Minibinder variants against a Flammeovirga cystatin domain-containing protein

Target sequence: MLFSCDNSNKDTSKNQMEKQVPLVGGWSDSSITPEVKEAVNFIISTMDKPASLKEIISAKSQVVQGMNYEVIFSLEDNSVWTGKVYRDLKGNFTLSKPIEKKVD

Starting binder: QILKLIPALQKAIKEYARENPNADHVYEKDIELEDDNGTLRTYRVLIQRLLNGPGYWNGAIKEIDDPDAPGVNAAYDSKTGEFSVEVIQ

Predicted starting complex, target first:
């Protein structure tokens, strides 16, 4: 296959454009907002046994057509959990996937 | 109706980012836009600064009373002025 050398110089411009365009729906770190607290409380309410929150360790959030939250928290028994939830525009939560207990 | 949502969201993100360059909370606001028949419809706008991405913003707009209505998500780089947009159907 023969590619004319006159066209090769134009690839440089496209590389510059790709570097500067942000992706829709990026995840952000989140402070412990009231909504993050509600997300963690919702996750705890789905557990098979009653549980008491000890600490919210970290949170991330993502703007979609509502909000996704990914949270790491500990319970009073010192277990550590991760959860991912969707909060719709009316403030209703659903689990995005089964909650996970961290082994470490 | 999508044709009005994209510029409305882009304007909202640019204005909020200019006025709140250090935002650390998701901004939520309802706006009204006229459809082609002059009927006012209510949309919810969400705007977030990416705390781990300097100058990057994400936003969304959707009609709050119609879950089947299409919406728009956008990403904005305040350093370059560039947007990426995605229509959500």
């Amino acid at each position: 296959m023969l590619f004319s050398c006159d066209n090769s110089n134009k690839d440089t411009s496209k590389n510059q454009m790709e570097k500067q365009v942000p992706l829709v729906g990026g995840w952000s770190d989140s402070s412990i907002t009231p909504e993050v607290k509600e997300a963690v409380n919702f996750i705890i309410s789905t557990m098979d046994k009653p549980a008491s929150l000890k600490e919210i360790i970290s949170a991330k959030s993502q703007v979609v057509q509502g909000m996704n939250y990914e949270v790491i928290f500990s319970l009073e028994d010192n277990s550590v959990w991760t959860g991912k939830v969707y909060r719709d525009l009316k403030g209703n939560f659903t689990l995005s996937k089964p909650i996970e207990k961290k082994v470490d | 109706q999508i044709l009005k949502l994209i510029p409305a969201l882009q304007k909202a993100i640019k204005e909020y980012a200019r006025e709140n360059p250090n935002a650390d909370h998701v901004y939520e606001k309802d706006i009204e836009l006229e459809d082609d028949n002059g009927t006012l419809r209510t949309y919810r706008v969400l705007i977030q600064r990416l705390l781990n991405g300097p100058g990057y913003w994400n936003g969304a707009i959707k009609e709050i009373d119609d879950p089947d209505a299409p919406g728009v998500n956008a990403a904005y780089d305040s350093k370059t002025g560039e947007f990426s947009v995605e229509v959500i159907q």

The site on this cystatin domain-containing protein includes a loop running from V21 to T33, the strand and turn from S61 to M67, and a patch around L89. The binder meets it with four strands and nearby loops. Each reported effect rests on a computed assessment of a predicted interface, so neither structures nor outcomes are measured. Each variant is made from, and compared with, the working design, meaning the best one so far.

1. A60N changes a strand 3 alanine that grazes target V63, V64 and Q65. The variant's predicted binding falls far below that of the starting design. No reliable complex emerges, possibly because a larger, polar side chain cannot fit beside this turn.

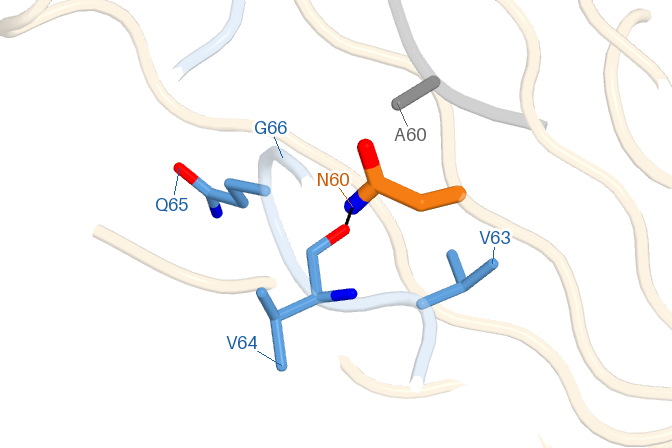
A60N beside target V63, V64 and Q65, with the old side chain gray, the new one orange and target residues blue. Only one of the repeated predictions is pictured each time, with dashes for its possible hydrogen bonds; the description keeps to bonds found in a majority of the models.

2. Q48R replaces a strand 2 glutamine that rests against target S28 and V63 and hydrogen-bonds to S61. In a word, the prediction is better. Arginine keeps the S61 and V63 contacts and adds hydrogen bonds to the target backbone at G26 and S61, probably through its longer reach and extra donors. Binder D24, Y56 and N58 also gain hydrogen bonds. Q48R enters the working design.

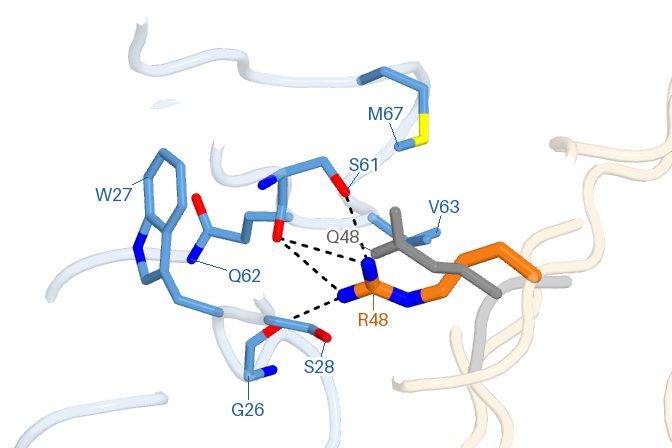
Q48R with target G26, S28, S61 and V63.

3. R48Q+N52K+N73D reverts the arginine that links target G26 and S61, changes a loop residue skimming target W27 and S28, and replaces an asparagine hydrogen-bonded to target V63, V64 and Q65. Placed in the working design, the set shifts predicted binding sharply downward. No dependable pose is found. Losing arginine probably contributes, but the three effects cannot be separated.

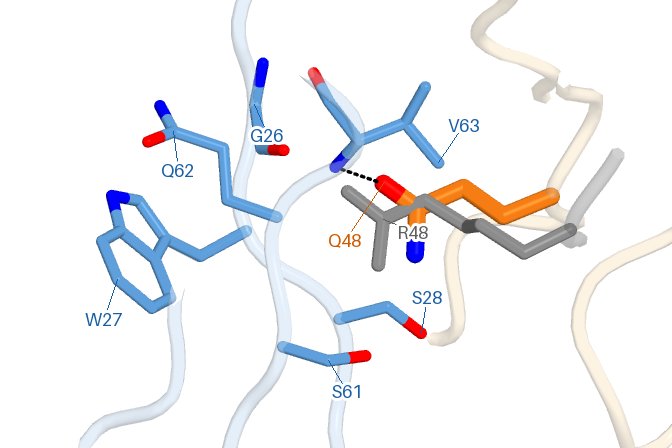
R48Q with target G26, S61 and V63.

4. K62W replaces a strand 3 lysine lying against target Q65 and L89. The binder bearing it is predicted to outperform the working design. Tryptophan stays against Q65 and hydrogen-bonds to the target V64 backbone, while binder P67 gains a backbone bond to Q65. Binder N73 and I88 lose Q65, but the broad, rigid ring may cover this turn better than a flexible lysine. K62W is carried forward.

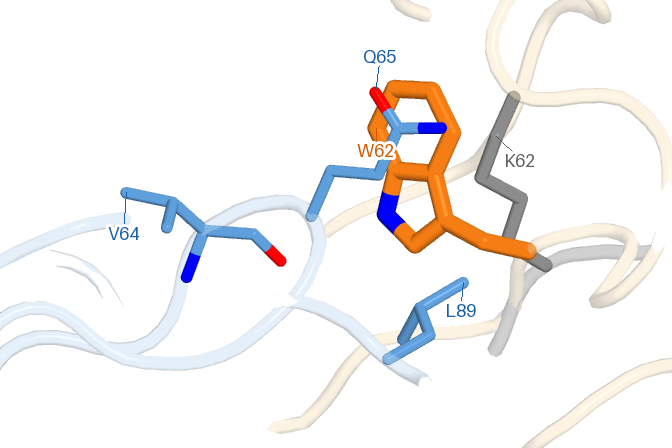
K62W with target V64, Q65 and L89.

5. W57S removes a strand 3 tryptophan that only brushes target P22. With it, predicted binding comes out much weaker. Serine makes no lasting contact, and binder L50 and L51 lose their hold on target S28. The tryptophan may support the binder's own fold and so position that loop.

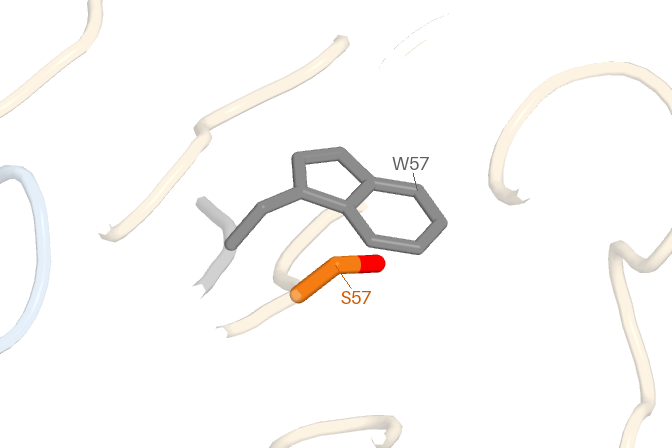
W57S, with no target residue close enough to draw.

6. S84D changes a strand 5 serine in faint contact with target V24. This form is expected to grip the target about as tightly as the working design. Aspartate lies against V24, but a carboxylate probably gains little from a nonpolar neighbor. S84 stays.

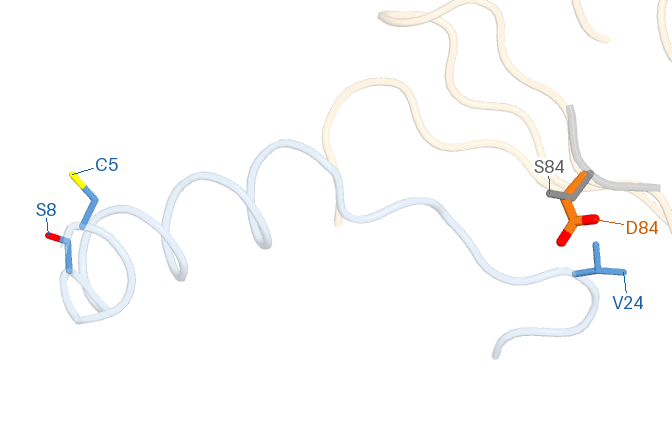
S84D with target C5, S8 and V24.

7. R49Q+N58K+A75E alters an arginine without a stable target contact, an asparagine that bonds to the target L23 backbone and touches V63, and an alanine nestled against target P22, L23 and V24. The variant is predicted to underperform the working design badly. Its placement on the target is unresolved. Two long, charged side chains may crowd the loop, though no single mutation can be blamed.

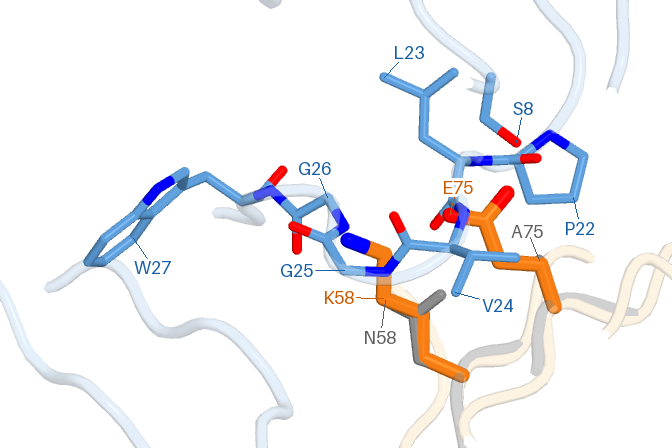
N58K and A75E laid onto the earlier design's pose, with target P22 through W27.

8. N73H changes a strand 4 asparagine that now only skims target V24, V63 and V64. In short, the prediction is much worse. Histidine presses against V24 and V64, and binder L46 trades target M67 for V63. The ring may nudge the sheet out of position, so added contact need not mean a better fit.

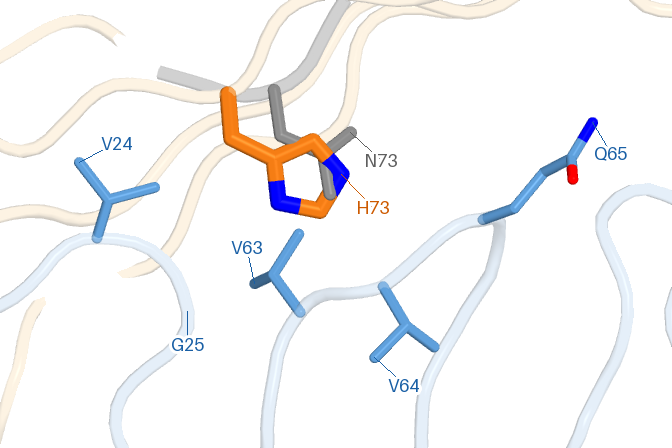
N73H with target V24, V63 and V64.

9. D24Q+E63K+N73V changes a loop residue with a backbone bond to target S31, a glutamate grazing target L89, and the same asparagine. Together they shift predicted binding far in the unfavorable direction. Q24 loses the S31 bond, K63 has no persistent contact, and V73 meets target V24. Binder L46, P67 and A75 each lose a contact too, suggesting a broad disturbance with no isolated cause.

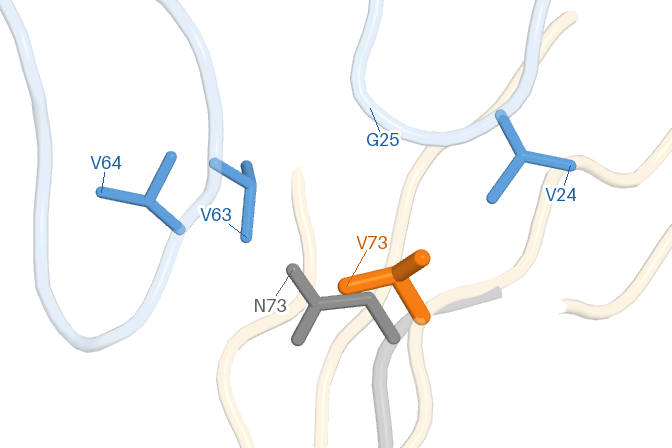
N73V with target V24, V63 and V64.

10. L51N+W57N+A74W replaces a leucine that lies along target D29 to S31 and bonds to S28 through its backbone, plus residues that brush target P22 and V24, respectively. The binder bearing them is predicted to fall far short of the working design. No credible pose results. Losing W57 was costly in variant 5 and may be here, though the other mutations could contribute.

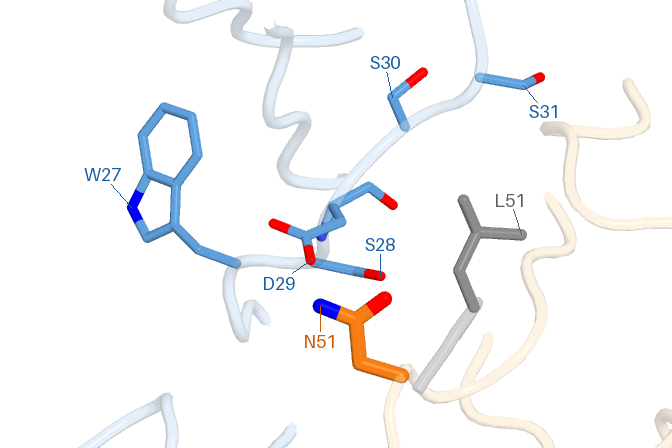
L51N laid onto the earlier design's pose, with target S28 through S31.

11. A75L enlarges the strand 4 alanine that sits against target P22, L23 and V24. With it, predicted binding comes out weaker. Leucine keeps P22 and V24 but loses L23, and binder R48 swaps its bond to target G26 for one to D29. A small side chain probably lets the strand lie closer to the loop.

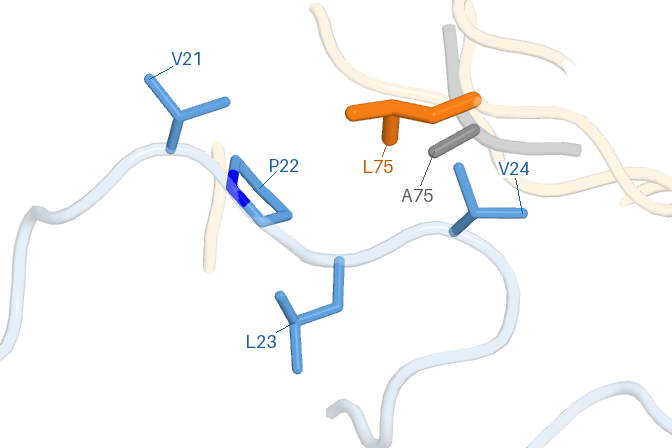
A75L with target V21 through V24.

12. R44K+D66E+A75N changes an arginine that rests on target L89 and bonds to its backbone, an aspartate skimming target Q65, and the same alanine. This form is expected to grip the target far less tightly. K44 touches L89 without the hydrogen bond. E66 and N75 gain backbone bonds with target Q65 and P22, respectively, but N75 loses L23. Crowding at position 75 may again be part of the cost.

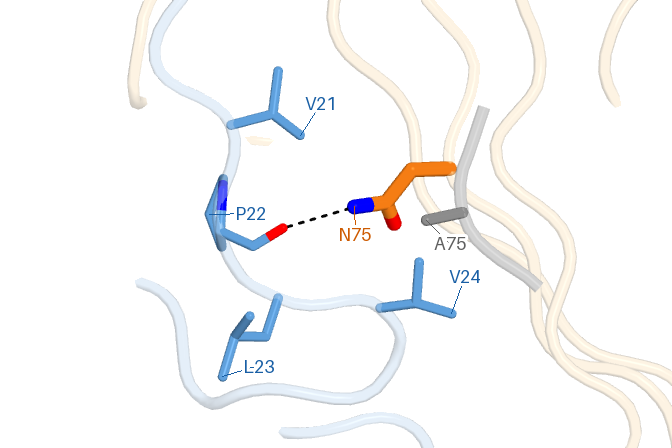
A75N with target V21 through V24.

13. D24N removes the charge from the loop residue whose backbone bonds to target S31. The variant's predicted binding parallels that of the working design. The bond persists, presumably because this similarly shaped side chain leaves the backbone in place. D24 stays.

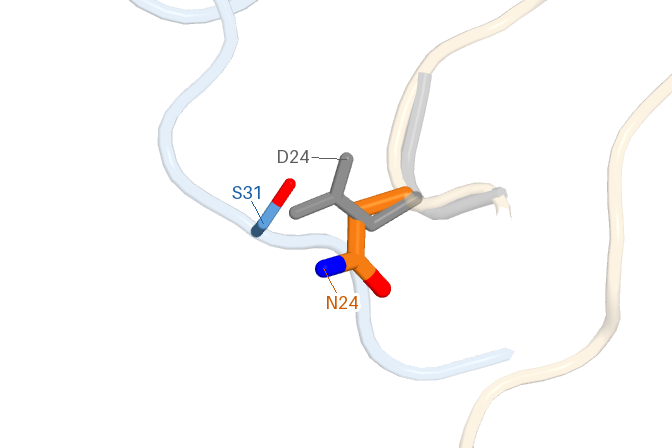
D24N with target S31.

14. N52M replaces a loop asparagine in marginal contact with target D29. In a word, the prediction is worse. Methionine reaches target P22, as does binder L50. These added contacts do not explain the decline.

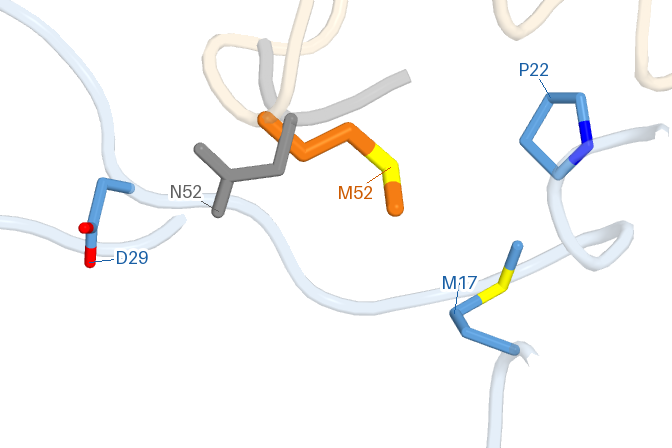
N52M with target M17, P22 and D29.

15. E63Y changes the strand 3 glutamate that grazes target L89. Placed in the working design, it lowers predicted binding greatly. Tyrosine also just grazes L89, so the contacts offer no explanation.

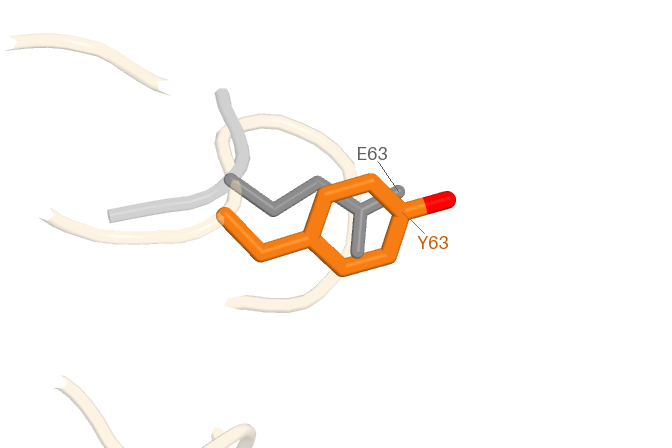
E63Y, with no target residue close enough to draw.

16. Y56I+N58L+P67Q replaces three hydrogen-bonding residues: the tyrosine bonds to target Q20 and covers P22, the asparagine bonds to target L23, and the proline's backbone bonds to target Q65. The binder bearing them is predicted to do far worse than the working design. The complex has no trustworthy pose. Isoleucine and leucine cannot make side-chain hydrogen bonds, a plausible cause that this variant does not isolate.

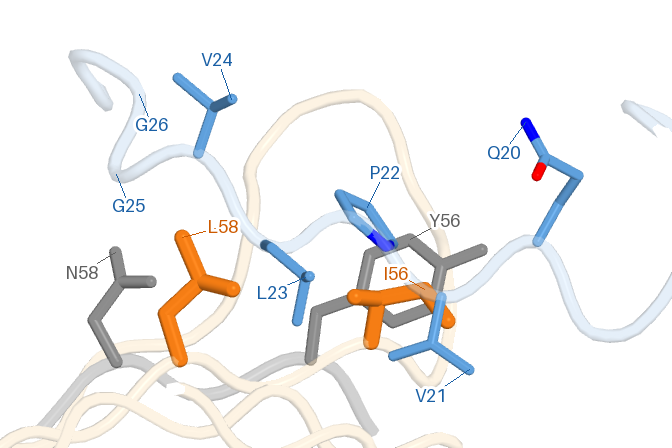
N58L and Y56I with target Q20 through G26.

17. L50M+P54K+E82V changes a loop leucine resting on target S28 and two residues with no consistent target contact. With these, predicted binding comes out stronger. M50 spans target G26 and S28, K54 makes no lasting contact, and V82 brushes target V21 and P22. Binder R48 trades its bond to target G26 for bonds to S28 and D29, while N58 gains one to G25 and Y56 loses its bond to Q20. Flexible methionine may help the loops settle together, but credit belongs to the set, and all three are kept.

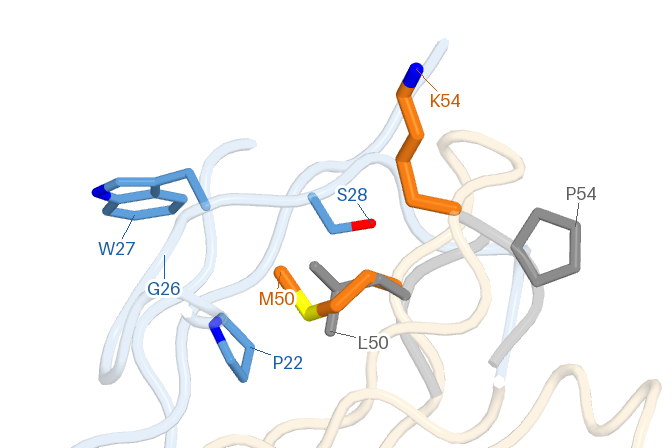
L50M and P54K with target P22, G26, W27 and S28.

18. R44E+E63D+N73E changes the arginine bonded to the target L89 backbone, the glutamate grazing L89, and the asparagine, now bonded to the target V64 backbone. This form is expected to grip the target less tightly. Both hydrogen bonds disappear, as expected when donors become carboxylates, and D63 still just skims L89. Binder E28 gains a salt bridge with target R87, but binder N58 loses target G25, G26 and V63. The lost bonds probably outweigh the gains.

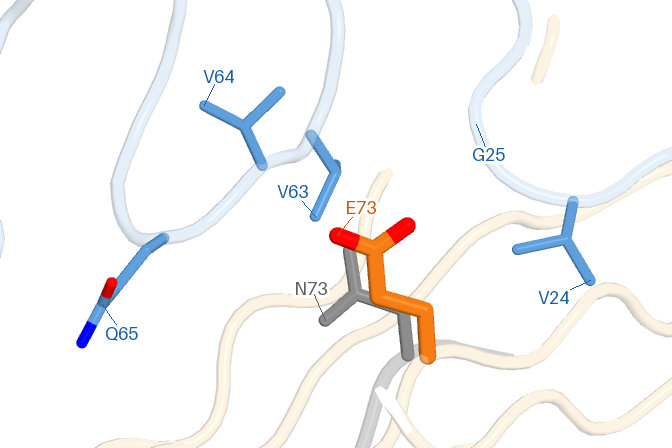
N73E with target V24, V63, V64 and Q65.

19. R49Y replaces a strand 2 arginine in slight contact with target S28. The variant is predicted to underperform the working design. Tyrosine makes no more contact, and neighboring R48 loses its hydrogen bond to target S28, which suggests an indirect cost.

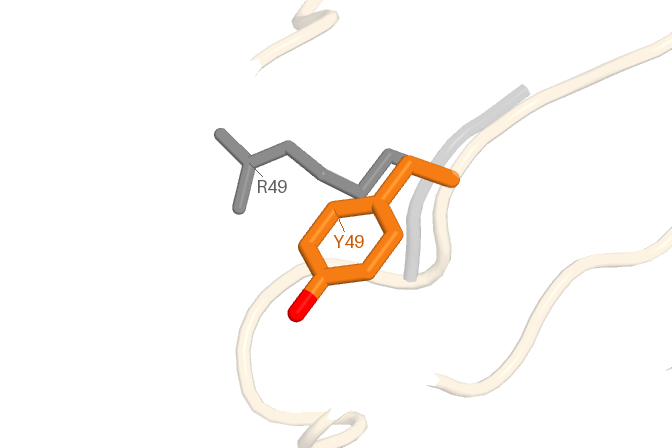
R49Y, with no target residue close enough to draw.

The best design is variant 17, which carries Q48R+L50M+P54K+K62W+E82V. It has a confidently modelled interface and is predicted to bind far better than the starting binder.

Final binder: QILKLIPALQKAIKEYARENPNADHVYEKDIELEDDNGTLRTYRVLIRRMLNGKGYWNGAIWEIDDPDAPGVNAAYDSKTGVFSVEVIQ

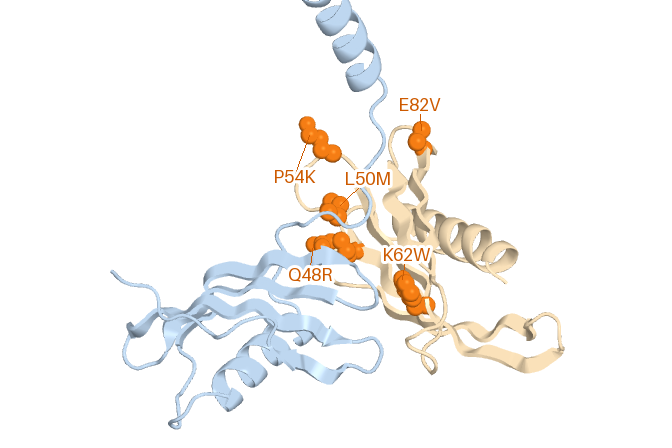
The final complex, with the target pale blue, the binder pale orange and side chains that differ from the start as orange spheres.

For this target, the predictions favor hydrogen bonds to exposed backbone, surrounded by close-fitting side chains. Binder position 48 suits a long donor, with arginine linking target S28, D29 and S61. Position 62 suits a broad aromatic, with tryptophan lying against target Q65 and L89 in the final model. Binder N58, N73 and R44 supply polar side chains for the target backbone at L23 to G26, V64 and L89, respectively, although N58 and R44 are changed only in combinations. Binder M50 and L51 cover the target loop around S28, and Y56 covers P22.

The predictions also favor keeping alanine at binder positions 60 and 75, where room appears limited, and they disfavor histidine at 73. Light contact does not make a position free to change: single replacements of binder R49, N52, W57 and E63 all weaken predicted binding, while D24N and S84D are tolerated. Above all, they argue against adding bulk or contacts at the expense of the existing hydrogen bonds and close fit.